Our target was RelE, the toxin of an addiction module from the Terrabacteria group. The binder was a nanobody, and its site spanned helices and a neighbouring strand in the toxin's N-terminal half.

Target sequence: MPEFQLVPSKRFEDDFRELPKKIQSQVLKALDRIKTDPYHGQKLRGVKIGQYRYRVGDYRIRYDIERLAIYLHVVRHRSEVYRK

Starting nanobody: QVQLVESGGGMVQPGGSLRLSCAASGFSFVLYGMSWVRRAPGKGPEWVSTIESRGGKTYYADSVKGRFTISRDNAKNTLYLQMNSLKPEDTALYYCARIRGLLLGVDGLDHWGQGTQVTVSS

Structure prediction before any mutation:
Amino acid sequence: MPEFQLVPSKRFEDDFRELPKKIQSQVLKALDRIKTDPYHGQKLRGVKIGQYRYRVGDYRIRYDIERLAIYLHVVRHRSEVYRK
Amino acid sequence: QVQLVESGGGMVQPGGSLRLSCAASGFSFVLYGMSWVRRAPGKGPEWVSTIESRGGKTYYADSVKGRFTISRDNAKNTLYLQMNSLKPEDTALYYCARIRGLLLGVDGLDHWGQGTQVTVSS
Repeated sequence: MPEFQLVPSKRFEDDFRELPKKIQSQVLKALDRIKTDPYHGQKLRGVKIGQYRYRVGDYRIRYDIERLAIYLHVVRHRSEVYRK
Repeated sequence: QVQLVESGGGMVQPGGSLRLSCAASGFSFVLYGMSWVRRAPGKGPEWVSTIESRGGKTYYADSVKGRFTISRDNAKNTLYLQMNSLKPEDTALYYCARIRGLLLGVDGLDHWGQGTQVTVSS
């Protein structure tokens, strides 16, 4: 079976580092699921970057799939969408 | 700054064992796959082993399968290579490296340590 690999961006790494440790643990489990089946995430319409979204409690992971690479862009609290 | 510092090398007789360590700092270690690469005298780099981020799947070059074990401790930001049944052809400078691209081989590696010398001689 093809093996997907995660490719974190600098911004994703910065976001991850600032998460509470409990949320960091949940995000790591979500990354395992994304790696196993990246198409299970919600595909968003009308966006060119971060077309997939995966829910982790009140946080959202945005990523793209290119061949066997999964590009992790951000992990943000759902409330930050409204503030931007 | 990304820093990778290898240790645990030394001289050992054929059939012996060594455990290499790689202390990582300056990045979120748990998010990255990691590799061991070695460079024998007069030769180019040879990929040895890869472990995926978070400590998932492991991969080995055929020349070391069954003898070497890669592992990681994400709480200590440390990568390991347990080397058993060492042979003279395992003599090399061993590098810890961070993966940014391809999981296997040397082309996906974006940062390397200084290396630790392993010498296997009778």

Every structure and every effect on binding here came from computation, not from experiment. Residues are numbered sequentially along each chain, not by an antibody scheme. Each variant was compared with its parent, the best design up to that point.

## Variant 1: Leu31 and Tyr32

We began in CDR1, with Leu31→Tyr and Tyr32→Phe. The leucine had rested against target Phe12, Glu13 and Phe16, while the tyrosine had touched target Pro8 and hydrogen-bonded to Glu13. This variant was predicted to be the weaker binder. It had no reliable pose, so contacts could not explain the loss.

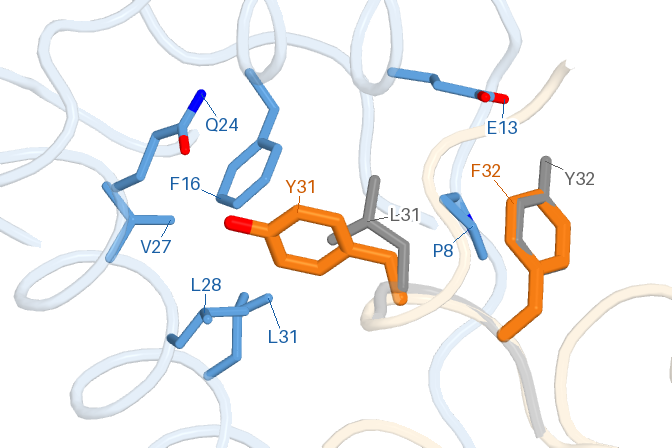
Leu31→Tyr and Tyr32→Phe, overlaid on the parent's pose near target Pro8, Glu13 and Phe16, with old side chains gray, new ones orange and target residues blue. These views use one predicted model apiece and draw its polar contacts as dashes; the discussion ignores those that don't recur across predictions.

## Variant 2: Ser28 and Arg54

Next came Ser28→Asn and, in CDR2, Arg54→Lys. The serine had hydrogen-bonded to target Glu13; the arginine had lain against target Leu28 and formed a salt bridge with Asp32. Predicted affinity fell, and the nanobody's placement became uncertain. Both replacements kept the general chemistry, so side-chain geometry may have mattered.

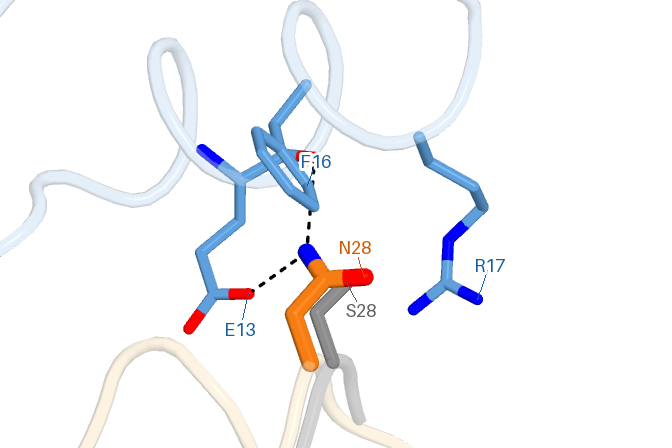
Ser28→Asn beside target Glu13, Phe16 and Arg17.

## Variant 3: Ser28 and Tyr32

Ser28→Thr and Tyr32→Phe changed two hydrogen-bond partners of target Glu13. Together they strengthened predicted binding, and this variant became the parent.

Thr28 kept the bonds to target Glu13, added one to Arg17 and leaned on Phe16. Phe32 gave up its hydrogen bond but lay against target Pro8 and Glu13. Threonine's extra methyl plausibly added packing without sacrificing the hydroxyl, though this pair alone could not assign credit.

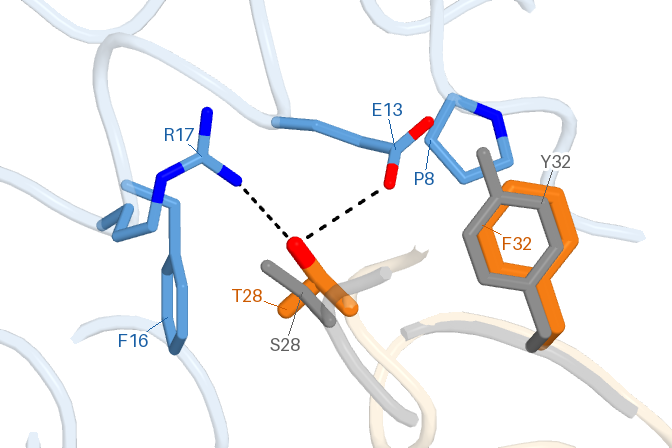
Ser28→Thr and Tyr32→Phe with target Pro8, Glu13, Phe16 and Arg17.

## Variant 4: Val30 and Leu31

Binder Val30 had touched target Phe16 and Leu28, and binder Leu31 now reached target Pro8 as well. What did Val30→Gln and Leu31→Pro do? They sharply lowered predicted affinity, and no dependable pose emerged. Glutamine probably suited this greasy patch poorly, and proline may have distorted the loop.

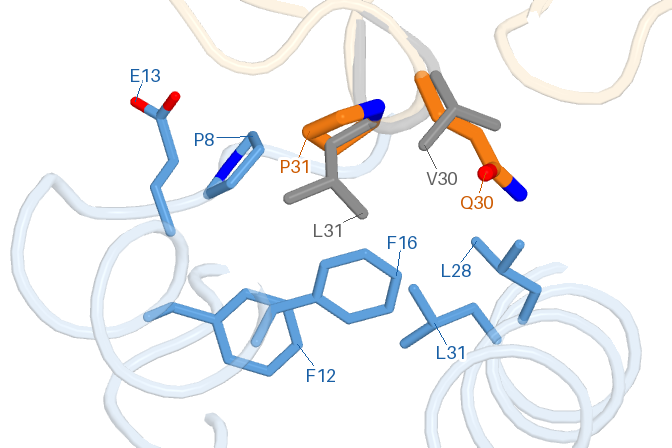
Val30→Gln and Leu31→Pro on the parent's pose, near target Phe12, Phe16 and Leu28.

## Variant 5: Val30 and Leu31 again

Val30→Leu and Leu31→Ser altered the same two contacts around target Phe16. The computed interaction was severely undermined, with no trustworthy placement. Serine was probably too small and polar to cover the aromatic patch, although crowding at position 30 was also possible.

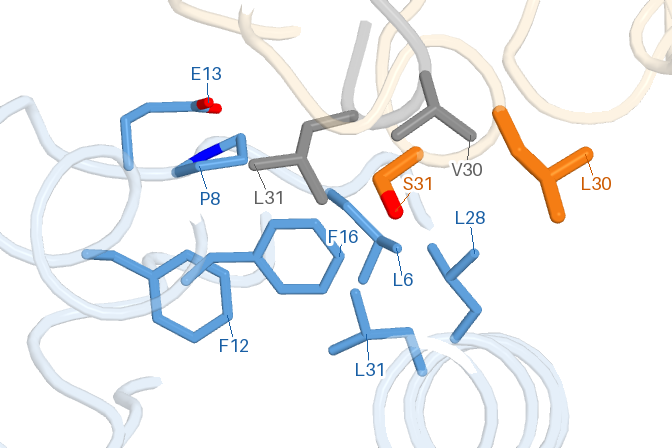
Val30→Leu and Leu31→Ser among target Phe12, Phe16 and Leu28.

## Variant 6: Leu31 and Lys57

Leu31→Ala shortened that same leucine, and Lys57→Asn replaced the salt-bridge partner of target Glu3. The interface was predicted to be far less stable, and its geometry was unresolved. Lost hydrophobic bulk and lost charge could each have contributed.

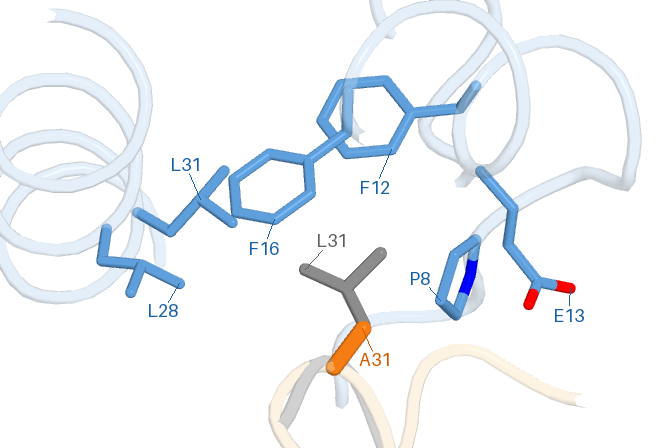
Leu31→Ala on the parent's pose, facing target Phe12, Glu13 and Phe16.

## Variant 7: Thr28, Phe32, Tyr59 and Arg100

This variant combined Thr28→Ala, Phe32→Ile, Tyr59→Asp and Arg100→Phe. The first two positions had contacted target Glu13, the tyrosine had grazed target Glu3, and the arginine had hydrogen-bonded to the backbone of target Pro8. It was much the weaker binder in the prediction. Without a credible pose, the causes could not be untangled.

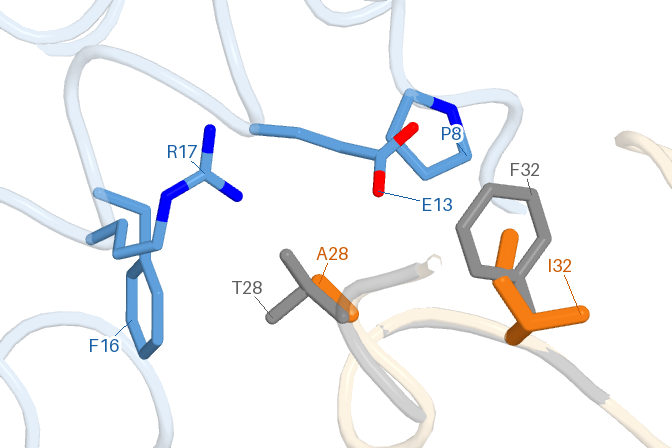
Thr28→Ala and Phe32→Ile on the parent's pose, near target Pro8, Glu13 and Phe16.

## Variant 8: Phe32 and Asp107

Phe32→Tyr restored the original ring beside target Pro8 and Glu13, while Asp107→Glu changed a CDR3 residue with no lasting contact. Predicted affinity held roughly steady, and the parent stayed.

Tyr32 regained its hydrogen bond to target Glu13, and Glu107 remained unengaged. Either ring apparently served, which pointed to Thr28 as the likelier source of the earlier gain.

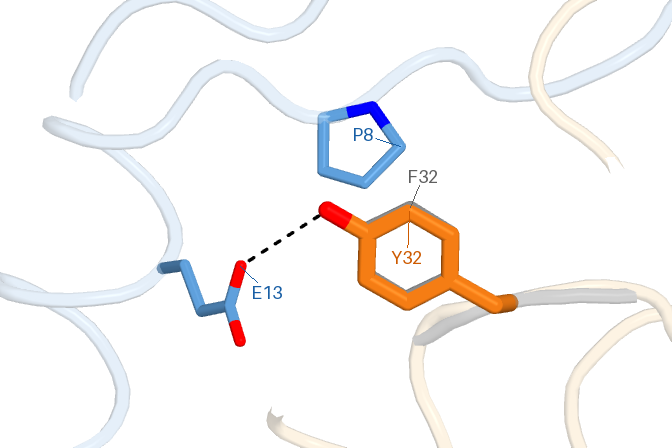
Phe32→Tyr beside target Pro8 and Glu13.

## Variant 9: Phe32 and Glu52

Phe32→Met removed the ring beside target Pro8. Glu52→Trp replaced an acid that had paired with target Lys35 but sat near the like-charged Glu3. The two weakened predicted binding.

Met32 touched only target Pro8, Trp52 met target Gln5, and binder Leu102 reached target Ala69. These contacts apparently did not repay the lost salt bridge, the lost packing on target Glu13 and Thr28's lost bond to target Arg17.

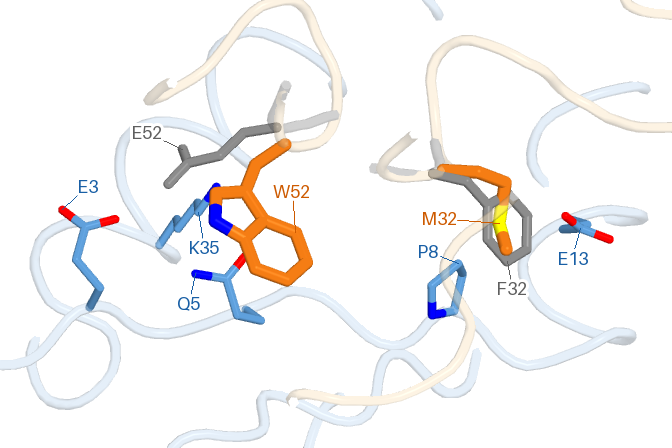
Phe32→Met and Glu52→Trp with target Gln5, Pro8 and Lys35.

## Variant 10: Thr28 and CDR2

Thr28→Ser, beside target Glu13, came with Glu52→Leu, Ser53→Arg and Arg54→Lys. That CDR2 stretch had faced the target helix bearing Asp32 and Lys35. The set greatly lowered predicted affinity and left no convincing pose. Disturbed charge pairing along the helix was one possible reason.

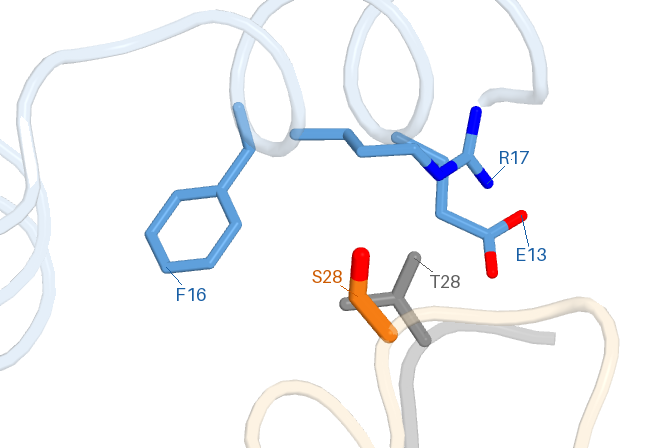
Thr28→Ser near target Glu13, Phe16 and Arg17.

## Variant 11: Leu31 and Arg54

Leu31→Asp replaced the contact with target Phe12 and Phe16, and Arg54→Gln the partner of target Asp32. The modelled interaction was badly undermined. No pose could be trusted, but burying an acid against phenylalanines while surrendering a salt bridge was probably costly.

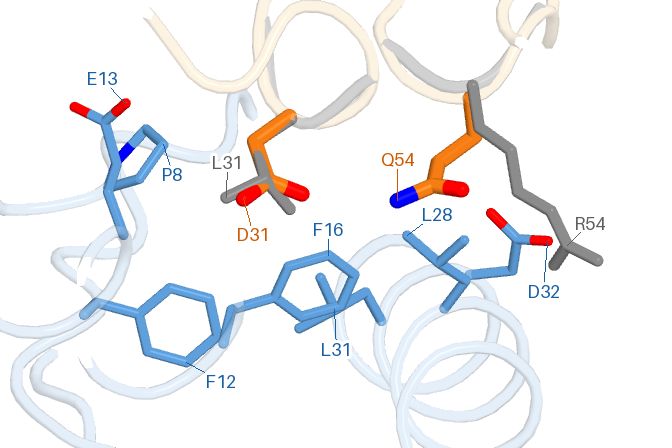
Leu31→Asp and Arg54→Gln on the parent's pose, with target Phe12, Phe16 and Asp32.

## Variant 12: Leu31 and Glu52

Leu31→Asn put an amide at the aromatic patch, and Glu52→Asp shortened the partner of target Lys35. The computed interface was much less stable, with no settled arrangement. Asparagine is near leucine in size, so polarity may have been the trouble, though the shorter acid could have contributed.

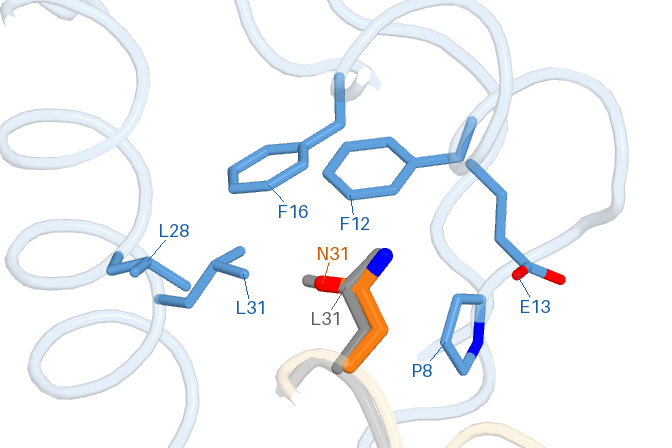
Leu31→Asn on the parent's pose, near target Phe12 and Phe16.

## Variant 13: Ser53 and Leu102

This variant carried Ser53→Asn and Leu102→Val. The serine had only brushed target Leu6 and Lys35, and the leucine had made no persistent contact. It was predicted to be by far the stronger binder and became the parent.

Asn53 hydrogen-bonded to target Lys35, Val102 grazed target Gln5, and binder Leu103 reached target Glu3. Meanwhile, Arg54 lost contact with target Lys29, and Arg100 its bond to target Pro8. Asparagine's longer reach plausibly helped, but these modest shifts did not fully explain so large a gain.

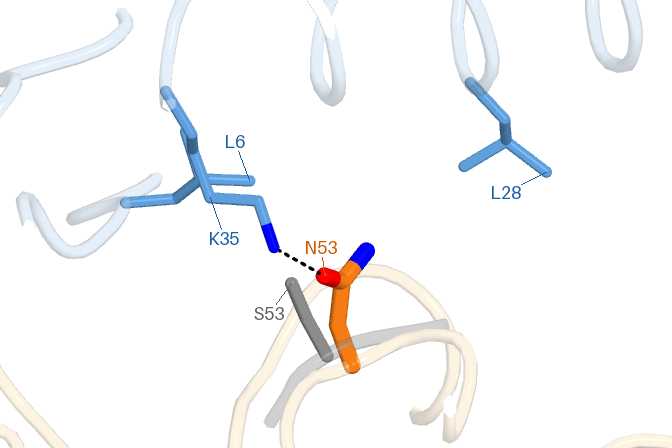
Ser53→Asn with target Leu6, Leu28 and Lys35.

## Variant 14: Thr28 and Glu52

Thr28→Asn changed the residue against target Glu13 and Phe16, and Glu52→Ser the one paired with target Lys35. Predicted affinity fell.

Asn28 retained only the backbone hydrogen bond to target Glu13, Ser52 scarcely reached target Lys35, and Arg54 stopped packing against target Asp32. Both loops seemed to have loosened their grip.

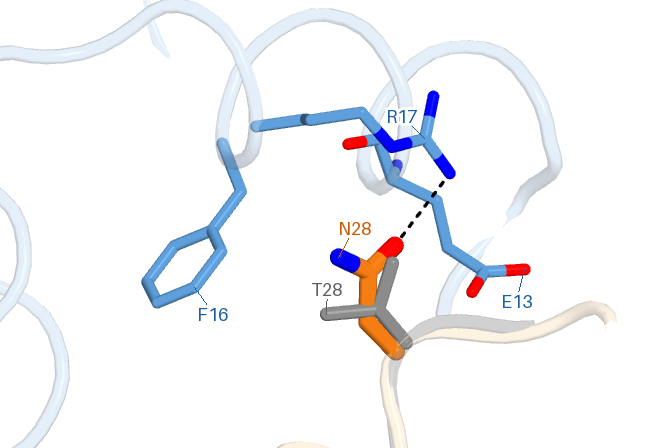
Thr28→Asn facing target Glu13, Phe16 and Arg17.

## Variant 15: Val30, Leu31, Asn53 and Tyr59

Val30→Glu and Leu31→Tyr changed the pair on target Phe16. Asn53→Ile replaced a partner of target Lys35, and Tyr59→Phe a faint contact with target Glu3. Together they greatly weakened predicted binding, leaving the pose undetermined. A charge and a bulky ring may have fitted the hydrophobic patch poorly.

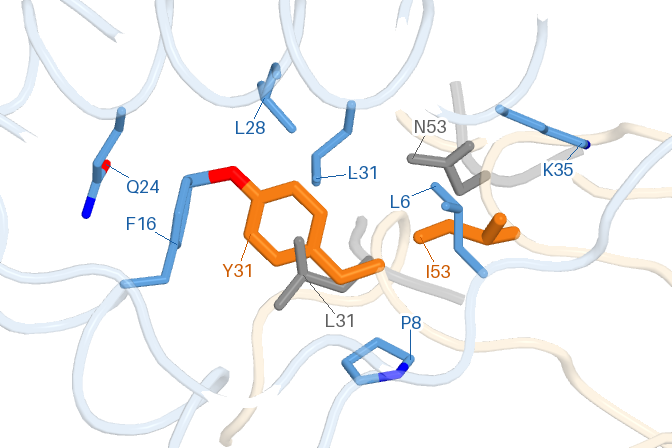
Leu31→Tyr and Asn53→Ile with target Phe16, Leu28 and Lys35.

## Variant 16: Thr28, Lys57, Leu103 and Asp107

Here we had Thr28→Pro, Lys57→Ser, Leu103→Glu and Asp107→Glu. The threonine had bonded to target Glu13, the lysine had paired with target Glu3, and the leucine had covered target Glu3 and Gln5; the aspartate had no regular partner. The combination lowered predicted affinity.

Pro28 kept the packing but lost the hydrogen bonds, Ser57 made no salt bridge, and neither glutamate engaged. Binder Leu31 and Arg54 also lost some packing. A new salt bridge from Arg98 to target Glu13, and bonds from Arg100 to the target backbone, apparently could not compensate.

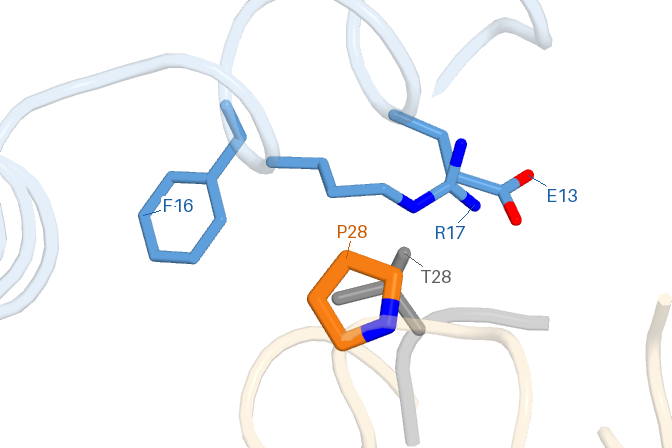
Thr28→Pro beside target Glu13, Phe16 and Arg17.

## Variant 17: CDR1 and Tyr59

Phe27→Leu, Thr28→Val and Phe32→Leu changed residues around target Glu13, while Tyr59→Thr changed one skimming target Glu3. The computed interaction was undermined.

Val28 still packed but lacked threonine's side-chain hydrogen bond, Leu32 lost target Glu13, Leu27 stayed marginal, and Thr59 disengaged. CDR3 traded some contacts for others. A poorer hold on target Glu13 was a reasonable explanation.

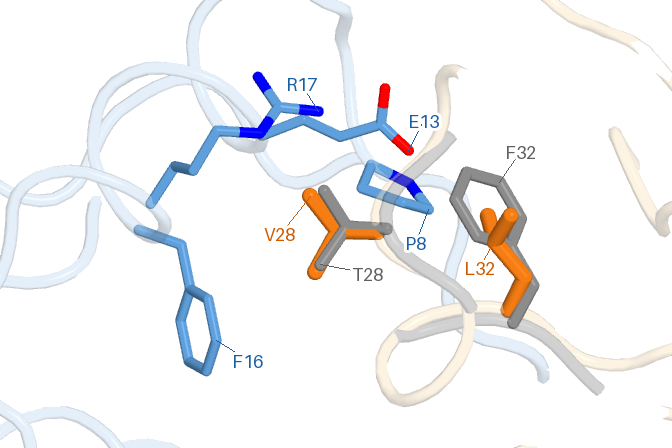
Thr28→Val and Phe32→Leu with target Pro8, Glu13 and Phe16.

## Variant 18: CDR3

Ile99→Phe, Arg100→His, Leu104→Ile and Val106→Leu came together. Of the old residues, only the arginine had made consistent contact, against target Val7. The interface was predicted to be more stable, and all four were carried forward.

Phe99 lay against target Gln5, and His100 kept target Val7 while bonding to the Pro8 backbone. Ile104 brushed target Gln5, and Leu106 stayed unengaged. Val102 now met target Leu68 and Ala69, and Tyr59 settled against target Glu3, which Glu52 no longer crowded with like charge. Broader coverage of the strands plausibly outweighed the loss of Asn53's bond to target Lys35 and binder Leu31's contact with target Pro8.

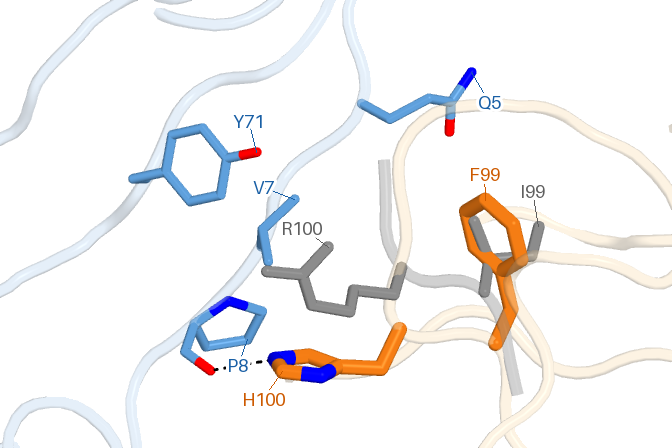
Ile99→Phe and Arg100→His with target Gln5, Val7, Pro8 and Tyr71.

## Variant 19: Phe32 and Tyr59

Phe32→Asn replaced the ring on target Pro8 and Glu13, and Tyr59→Asp the ring now hydrogen-bonded to target Glu3. This variant was predicted to be much the weaker binder.

Asn32 bonded to target Glu13 but lost the packing, and Asp59 made no stable contact, perhaps repelled by target Glu3. Thr28 and His100 each lost a hydrogen bond, although Asn53 recovered one. Small polar residues apparently could not stand in for this pair of rings.

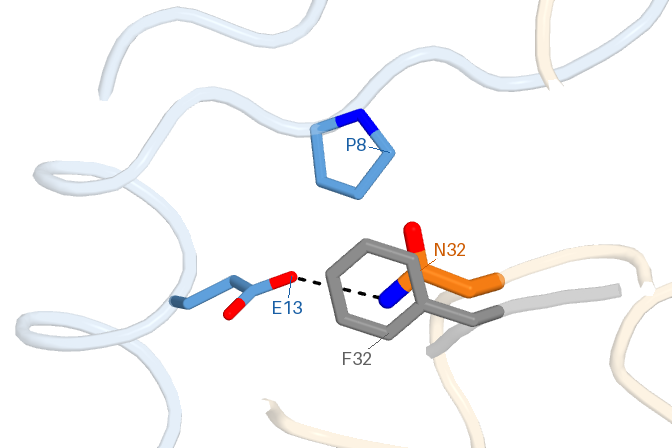
Phe32→Asn beside target Pro8 and Glu13.

## What the predictions favored

The best design was variant 18, predicted to bind far better than the start, with a confidently modelled interface. It carried Ser28→Thr, Tyr32→Phe, Ser53→Asn, Ile99→Phe, Arg100→His, Leu102→Val, Leu104→Ile and Val106→Leu.

Final sequence: QVQLVESGGGMVQPGGSLRLSCAASGFTFVLFGMSWVRRAPGKGPEWVSTIENRGGKTYYADSVKGRFTISRDNAKNTLYLQMNSLKPEDTALYYCARFHGVLIGLDGLDHWGQGTQVTVSS

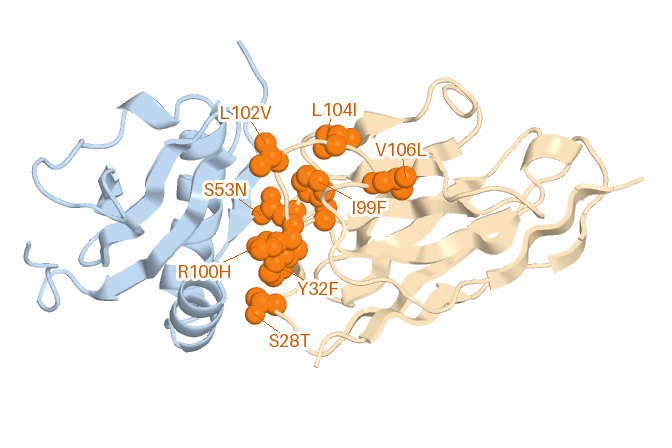
The final complex, with the target pale blue, the binder pale orange and side chains that differ from the start as orange spheres.

So what did RelE want from a binder? In CDR1, the predictions favored threonine at 28, to bond with target Glu13 while touching Phe16, and an aromatic ring at 32 over target Pro8. Between them, they favored hydrophobic Val30 and Leu31 on the patch formed by target Phe12, Phe16 and Leu28. Every variant that replaced binder Leu31 fared worse, though none changed it alone.

In CDR2, they favored complementary charges: Glu52 for target Lys35, Arg54 for target Asp32 and Lys57 for target Glu3, with Tyr59 alongside. Asn53 and Val102 were favored as a pair, as was a CDR3 that laid Phe99, His100 and Val102 along the target's strands.

Since substitutions always came in groups, the warnings remain inferences. The predictions argued against small, polar or bulky aromatic residues at binder position 31, against losing the hydroxyl at 28 or the ring at 32, against breaking the CDR2 salt bridges, and against adding acids near target Glu3.